# Substitutions in an antibody Fv against a helix-turn-helix protein

The target was a DNA-binding helix-turn-helix protein from the Terrabacteria group, possibly a single domain of it.

Target sequence (residues written without a prefix): MNKEEWYMKLGNSLFQARRKSGLSQEAVAEKLGVSRQTVSKWETDETVPDICQSKKMAVFYNMTLDDLIDFDLEQNKIQEIIEKRMNLWKKN

Starting Fv (heavy chain H:, light chain L:, each numbered sequentially): VH: EVQLVQSGAEVKKPGASVKVSCEASGYTLTDYDINWVRQATGQGPEWMGWMDPKYDLAGYAQKFQGRVTLTGDTSISTAYMELSSLRSEDTAVYYCARGPDTESRSGDSGLTLWGRGTLVTVSS VL: DIVMTQSPSILSASVGDRVTITCRASQTVYSLLAWYQQKPAEAPKLLIYKASNLESGVPSRFSGSGSGTEFTLTISSLQPDDFGIYYCQQKFESPYNFGQGTKVEIK

Predicted complex (target, then binder):
Amino acid sequence: MNKEEWYMKLGNSLFQARRKSGLSQEAVAEKLGVSRQTVSKWETDETVPDICQSKKMAVFYNMTLDDLIDFDLEQNKIQEIIEKRMNLWKKN
Amino acid sequence: EVQLVQSGAEVKKPGASVKVSCEASGYTLTDYDINWVRQATGQGPEWMGWMDPKYDLAGYAQKFQGRVTLTGDTSISTAYMELSSLRSEDTAVYYCARGPDTESRSGDSGLTLWGRGTLVTVSS
Amino acid sequence: DIVMTQSPSILSASVGDRVTITCRASQTVYSLLAWYQQKPAEAPKLLIYKASNLESGVPSRFSGSGSGTEFTLTISSLQPDDFGIYYCQQKFESPYNFGQGTKVEIK
């Protein structure tokens, strides 16, 4: 799995986790002290939140940072790739 | 014609469950969220939750958490609302309404298309 | 929960009148507010989204304004088709509550 594949799915995880929490982009922006446009850019993978901003979002959404990053509805595809790597590692 | 076609009126006893269907006609179900809103006689609408049929994700008003389940079946272009442990105060007209485009991150469009409503009556 | 309070509850008006309906939120909702019209025995119909954007197909006599906690819906010249109940809804945070409604009726 290449780095771009992992990176490209972060925005959708942030978007879907926020929607599940019931917060608008404006509400999250207010809590973080950033603009709504900043949140929008994160959710479209135009920019990436720093680790502190990501941790704060995880707290706001009542989940772990790992759960936030992996929230994407396509987690089955990501998990499948991880299982392939673990199987290859076991063979070696 | 673009429309949301809802299932017919239901009469239930307290403690039962009801499942209301909402068929998308004239557009692709997965292009938009479906919201569920109920309205008791003489009262304003009450938002219950949303369902994203593209990502199979739903969010609920906390009041209904644990009693309502929102689902979709893309193969028949139909969304469902199931409400359990019915009480007399659940008597209302239940609407499905098309919400934001599933690709819209802002989600600030309103509920643009509504079904005609499904009357659910809960009485002993 | 964010409480949406509409005023007046009932508004009596004549055809041709300028009508203004108010919606107040218990905390800021920024511009995340929609207006709906509901006629007897019908589903609500979207008029305005994001406080001031007119939905496609809605007559230009309808307009919305405001931000934060106070919003208005204005009908510049009331028509016979405009009698009914009007609701605001906030989309800032769940539950996305509606106001209790403003009935516009013939004077």
């Amino acid at each position: 799995m290449n780095k771009e594949e992992w990176y490209m799915k972060l925005g959708n995880s942030l978007f879907q986790a926020r929607r599940k929490s019931g917060l608008s982009q404006e509400a999250v922006a207010e809590k973080l002290g950033v603009s709504r446009q900043t949140v929008s850019k994160w959710e479209t993978d135009e920019t990436v939140p720093d680790i502190c901003q990501s941790k704060k979002m995880a707290v706001f959404y009542n989940m772990t940072l790992d759960d936030l990053i992996d929230f994407d509805l396509e987690q089955n595809k990501i998990q499948e790739i991880i299982e392939k790597r673990m199987n290859l590692w076991k063979k070696n | 014609e673009v429309q949301l076609v809802q299932s017919g009126a239901e009469v239930k006893k307290p403690g039962a469950s009801v499942k209301v269907s909402c068929e998308a006609s004239g557009y692709t179900l997965t292009d938009y969220d479906i919201n569920w809103v109920r309205q008791a006689t003489g009262q304003g609408p009450e938002w219950m939750g949303w369902m994203d049929p593209k990502y199979d994700l739903a969010g609920y008003a906390q009041k209904f958490q644990g009693r309502v389940t929102l689902t979709g079946d893309t193969s028949i272009s139909t969304a469902y609302m199931e409400l359990s442990s019915l009480r007399s105060e659940d008597t209302a007209v239940y609407y499905c309404a098309r919400g934001p485009d599933t690709e819209s991150r802002s989600g600030d469009s309103g509920l643009t298309l509504w079904g005609r409503g499904t009357l659910v009556t809960v009485s002993s | 929960d964010i409480v949406m309070t509409q005023s007046p509850s009932i508004l009596s008006a004549s055809v041709g009148d300028r009508v203004t309906i108010t919606c107040r939120a218990s905390q800021t909702v920024y511009s995340l507010l929609a207006w709906y019209q509901q006629k007897p025995a019908e589903a609500p119909k979207l008029l305005i989204y994001k406080a001031s954007n007119l939905e496609s197909g809605v007559p230009s006599r309808f307009s919305g304004s405001g931000s934060g906690t106070e919003f208005t819906l204005t009908i510049s010249s009331l028509q016979p088709d405009d009698f009914g109940i009007y609701y605001c809804q906030q989309k800032f945070e769940s539950p996305y509550n509606f106001g209790q409604g403003t009935k516009v009726e013939i004077k």

None of these antibodies was made or assayed, and all structures and binding effects are computed predictions.

## Step 1: H:W50Y and H:G107N

Basically, H:W50Y with H:G107N pushed predicted binding upward. In CDR-H2, H:W50 had rested against target R19. Tyrosine kept that contact and added a hydrogen bond to the backbone of K20, something its exposed hydroxyl is well suited for. In CDR-H3, H:G107 had made no lasting contact, whereas asparagine reached S24.

Elsewhere, L:Y96 settled against G22 and H:R105 stopped leaning on E43. Either substitution could have supplied the gain, and both entered the parent sequence.

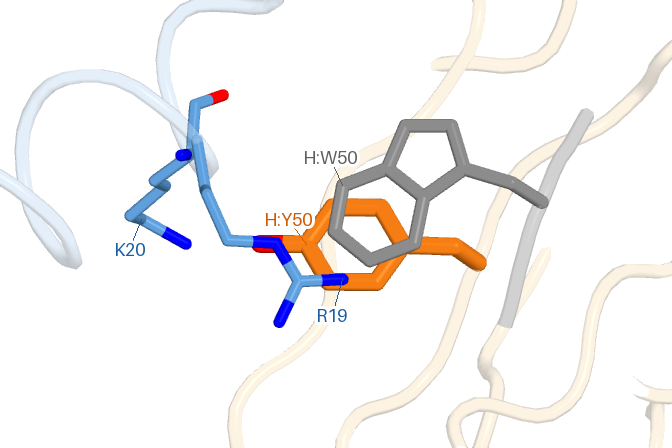
H:W50Y beside R19 and K20, with the old side chain in gray, the new one in orange and target residues in blue. The close-ups each come from a single predicted structure, whose polar contacts are dashed; the text counts only contacts that most of the models share.

## Step 2: L:Y30S

When L:Y30S was made, modelled binding to the target went up. This CDR-L1 position lay against E26 both before and after. The contacts offered no clear explanation, and H:D108 even came close to the like-charged E26. Perhaps a small polar side chain sat more easily than a bulky ring beside this acidic stretch of helix. The serine was carried forward.

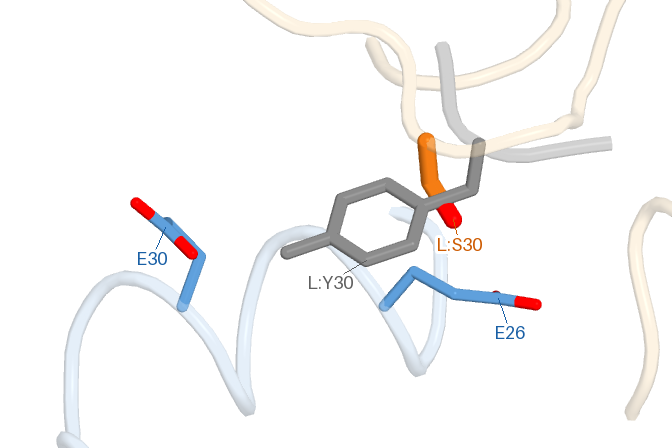
L:Y30S with target residues E26 and E30.

## Step 3: H:R105E and L:F92V

A quick pass on H:R105E with L:F92V predicted that they would badly hurt binding. Arginine at this CDR-H3 position had lain against F15 and hydrogen bonded to R18 through its backbone. Glutamate kept that bond and added others to Q25 and S40, but lost F15. In CDR-L3, valine preserved the backbone bonds of L:F92 to S24 and its contact with A27, but no longer reached E26. H:N107 also left S24.

The new hydrogen bonds apparently could not make up for the lost packing, and placing a negative charge near E43 may have added to the cost. Neither substitution was kept.

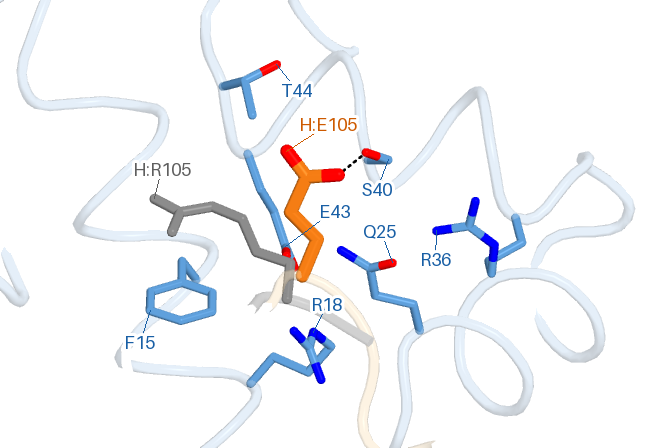
H:R105E among target residues F15, R18, Q25, S40 and E43.

## Step 4: L:F92L

L:F92L likely made the Fv a much looser binder than the parent sequence. Leucine retained the backbone bonds to S24 and still touched E26 and A27, so the contacts did not explain the drop. One possibility is that its branched tip fitted the start of this helix less well than a flat ring. Phenylalanine stayed.

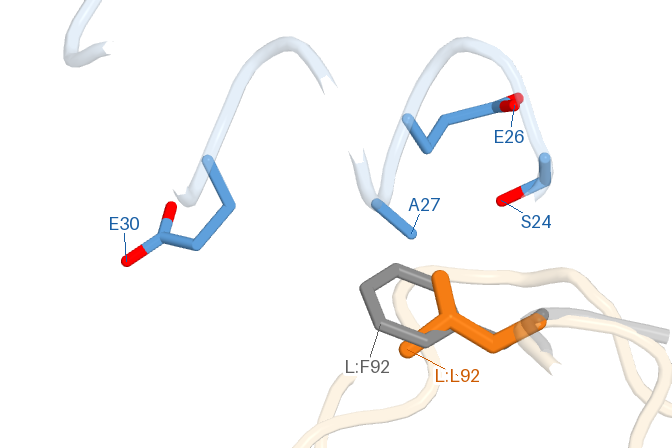
L:F92L with target residues S24, E26, A27 and E30.

## Step 5: H:N107G and L:S30L

Once the binder took on H:N107G and L:S30L, its predicted engagement with the target was severely impaired. Returning to glycine removed the contact with S24. Leucine touched E30 as well as E26, while L:F92 lost its hold on E26. New contacts from H:Y55 to F15 and from the H:R105 backbone to Q25 did not rescue the design.

A greasy side chain between glutamates may have been unfavorable, consistent with step 2, but the glycine could also have been responsible. Both were discarded.

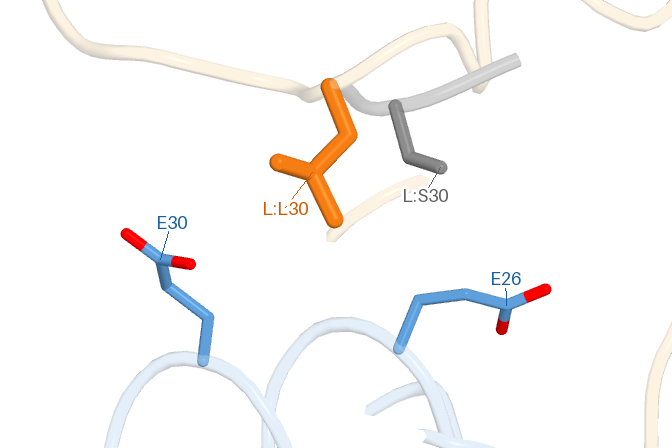
L:S30L beside target residues E26 and E30.

## Step 6: L:F92V and L:Y96Q

In the model, L:F92V with L:Y96Q drove binding sharply downward. Valine again held S24 and A27 but fell short of E26. L:Y96, also in CDR-L3, had nestled against G22 and hydrogen bonded to its backbone, while glutamine made no stable contact.

Glycine leaves its backbone exposed, so a ring tipped with a hydroxyl can both cover it and bond to it. The pair probably weakened the grip on this target loop and the helix after it, and the parent sequence was retained.

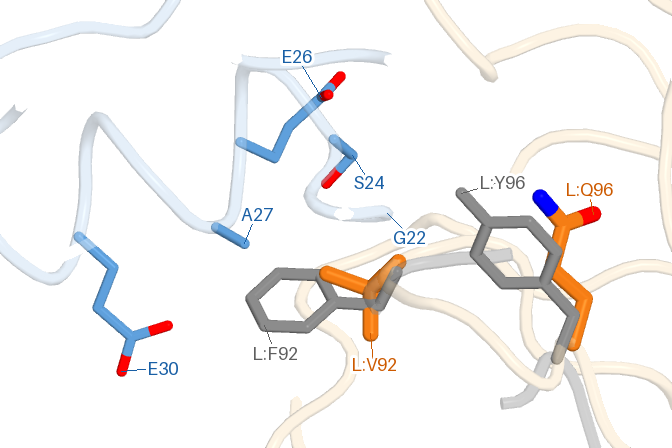
L:F92V and L:Y96Q with target residues G22, S24, E26 and A27.

## Step 7: H:D52L and H:D56Y

With H:D52L and H:D56Y in CDR-H2, computed binding went up. Leucine gave up the aspartate's salt bridge to R19 but still lay against that arginine, which gained a hydrogen bond from H:Y50. H:D56 had had no steady partner. Tyrosine there packed against Q79 and I82 and bonded to Q75 through its backbone.

H:Y55 also formed a backbone bond to Q75, and framework residue H:D73 met M86. Meanwhile H:N107 left S24, and H:D108 moved away from E26. The wider footprint on the target's C-terminal helix plausibly outweighed the lost salt bridge, though neither substitution was tried alone. Both joined the parent sequence.

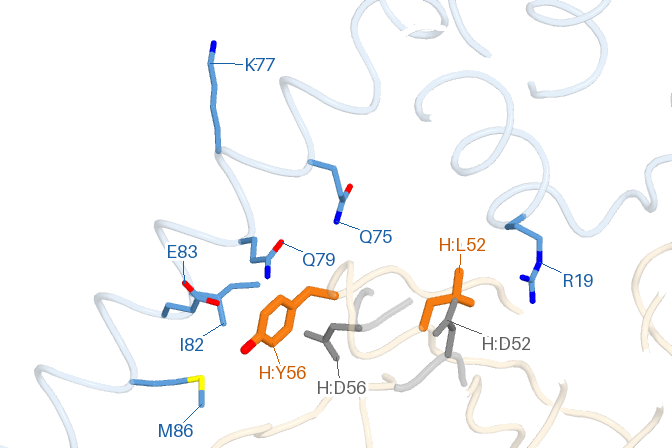
H:D56Y and H:D52L with target residues R19, Q75, Q79, I82 and M86.

## Step 8: H:D33T and L:L32F

At a first look, H:D33T with L:L32F seemed very damaging to predicted binding. H:D33 in CDR-H1 had formed a salt bridge with R19, and L:L32 in CDR-L1 had touched E26. The variant could not be placed on the target reliably, so its contacts were unknown.

Threonine removed the remaining acidic partner of R19, and phenylalanine may have crowded E26, but both explanations are inferences. The pair was dropped.

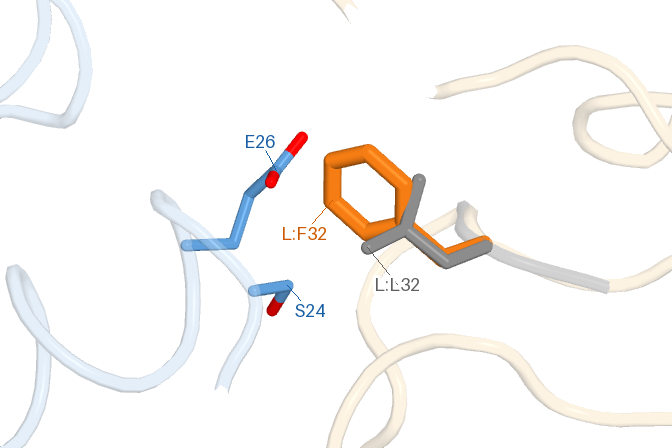
L:L32F near S24 and E26, with the variant laid onto the earlier design's pose.

## Step 9: L:L32N

L:L32N likely left the Fv neither a tighter nor a looser binder. Asparagine kept the leucine's contact with E26 and added a hydrogen bond to it. Such a bond replaces bonds that both partners could make with water, which may be why it brought no net gain. Leucine remained.

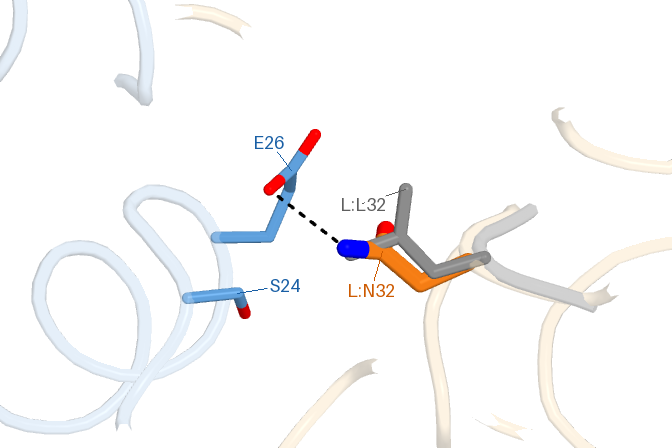
L:L32N with target residues S24 and E26.

## Step 10: H:Y50D and H:S104E

When the binder took on H:Y50D and H:S104E, its modelled engagement was preserved. Tyrosine had packed against R19 and hydrogen bonded to it, including to its backbone. Aspartate replaced all this with a salt bridge. In CDR-H3, H:S104 had only grazed F15, and glutamate found no steady partner. The backbone bond from H:R105 to Q25 disappeared.

One way of holding R19 seemed to have been traded for another of similar worth. The parent sequence was unchanged.

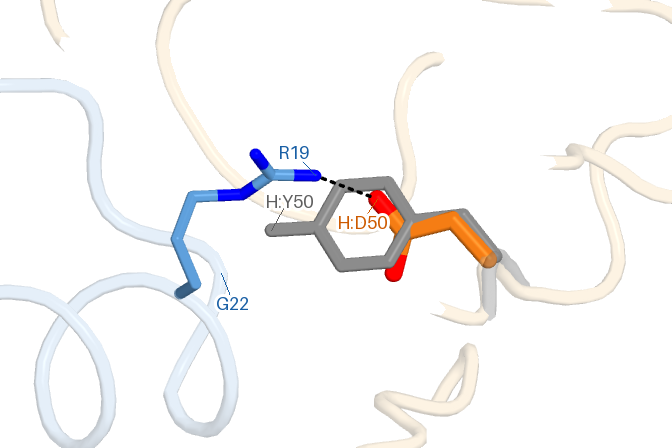
H:Y50D with target residues R19 and G22.

## Step 11: H:D33E

H:D33E moved predicted binding essentially nowhere. Glutamate formed a salt bridge with R19 just as aspartate had. Together with step 8, this suggested that the negative charge mattered more than the length of the side chain. Aspartate was kept.

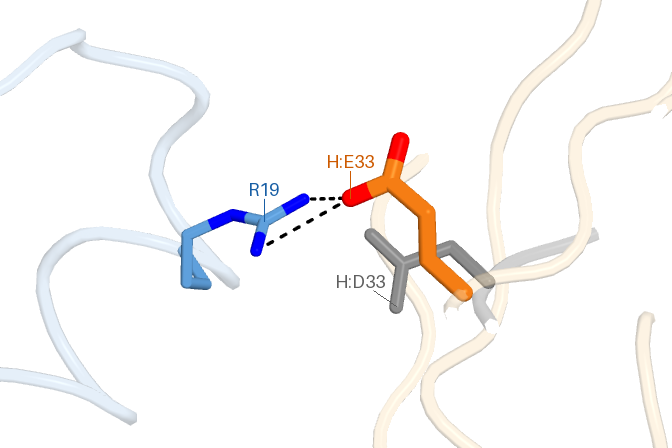
H:D33E beside target residue R19.

## Step 12: H:Y50P and H:R105K

After H:Y50P and H:R105K were made, computed binding stayed put. Proline lost the tyrosine's hydrogen bonds and merely brushed R19. Lysine kept the arginine's interactions with N12, F15 and R18, lost the backbone bond to Q25, and reached T44.

New contacts from H:Y55 to N12, H:Y56 to M86 and H:T102 to F15 may have offset the losses. Lysine, like arginine, offers a long aliphatic stem that can lie against F15. Neither substitution was adopted.

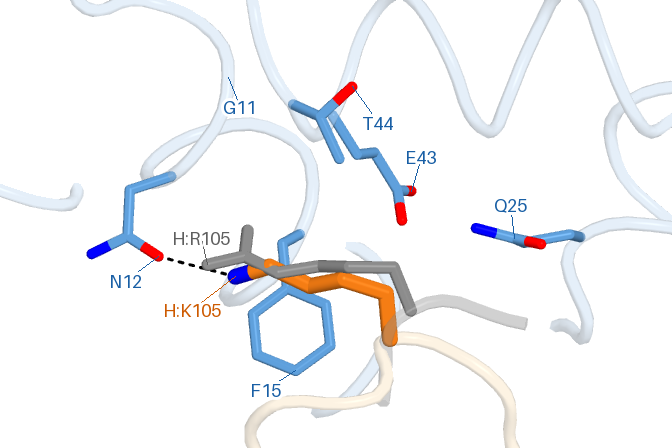
H:R105K among target residues N12, F15, Q25 and T44.

## Step 13: H:N107Y

On a quick pass, H:N107Y seemed binding-neutral in the model. Asparagine had been out of steady contact since step 7, and tyrosine found none either, although H:R105 lost its backbone bond to R18. The added bulk apparently had nothing to grip, and asparagine stayed.

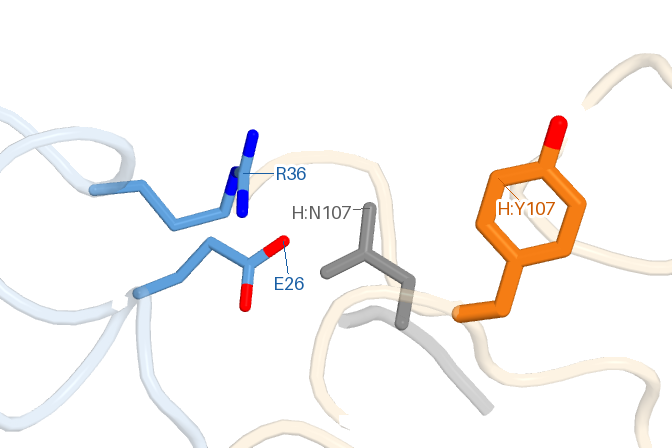
H:N107Y with target residues E26 and R36.

## Step 14: H:S106T and L:F92M

H:S106T with L:F92M likely made the Fv about as tight a binder as the parent sequence. In CDR-H3, serine had only skimmed Q25 and R36, while threonine rested against R36. Methionine reproduced the phenylalanine's contacts with S24, E26 and A27.

Its flexible, unbranched chain may have fitted where leucine did not, although the threonine could have masked a loss. The pair was not carried forward.

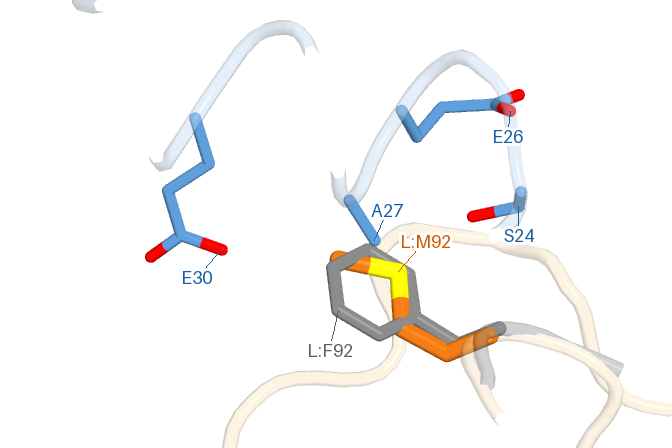
L:F92M with target residues S24, E26, A27 and E30.

## Step 15: H:Y55T and L:F92V

With H:Y55T and L:F92V in the binder, predicted engagement was impaired. Threonine kept the backbone bond to Q75 but lost the tyrosine's packing against F15 and Q16. Valine once more missed E26. H:L57 picked up R19 and Q75, while H:Y56 lost its bond to Q75.

Both replacements were smaller and covered less of the target, which probably explained the decline. Both were rejected.

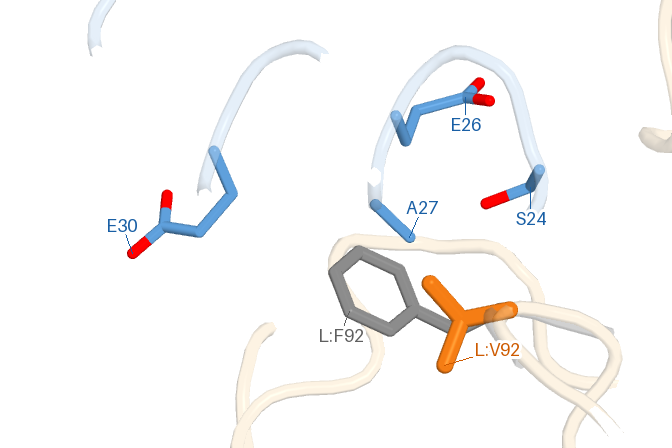
L:F92V with target residues S24, E26, A27 and E30.

## The resulting design

The best design was the parent sequence established in step 7, carrying H:W50Y, H:D52L, H:D56Y, H:G107N and L:Y30S. It was predicted to bind far better than the starting Fv, and its interface was modelled with confidence.

Final sequence: VH: EVQLVQSGAEVKKPGASVKVSCEASGYTLTDYDINWVRQATGQGPEWMGYMLPKYYLAGYAQKFQGRVTLTGDTSISTAYMELSSLRSEDTAVYYCARGPDTESRSNDSGLTLWGRGTLVTVSS VL: DIVMTQSPSILSASVGDRVTITCRASQTVSSLLAWYQQKPAEAPKLLIYKASNLESGVPSRFSGSGSGTEFTLTISSLQPDDFGIYYCQQKFESPYNFGQGTKVEIK

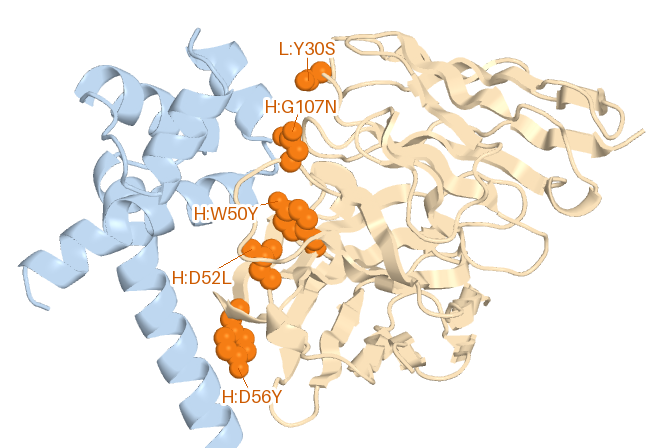
The final complex, with the target in pale blue, the binder in pale orange and the side chains that differ from the start as orange spheres.

## What this target wants from a binder

Around R19, the predictions favored an acid at H:33, either aspartate or glutamate, with H:Y50 and H:L52 alongside. A further salt bridge from H:52 was dispensable, and H:50 accepted quite different residues in paired substitutions.

On the neighboring helical surfaces, they favored large side chains: H:Y55 against F15 and Q16, H:Y56 against Q79 and I82, and H:L57 against Q16, K20 and F71. Framework residues H:D73 and H:S75 extended this patch to K90. A long, basic residue suited H:105 beside F15.

Along G22 to A27, they favored the backbone bonds of L:F92 and L:S94, tyrosine at L:96, and phenylalanine or possibly methionine at L:92. Near E26, a small polar residue suited L:30, and leucine or asparagine served at L:32.

The clearest thing to avoid was leucine at L:92, and every design with valine there also fared worse. Removing the acid at H:33, reversing the charge at H:105, losing the ring at H:55 or L:96, and adding hydrophobic bulk at L:30 or L:32 all accompanied predicted losses, though only in paired substitutions.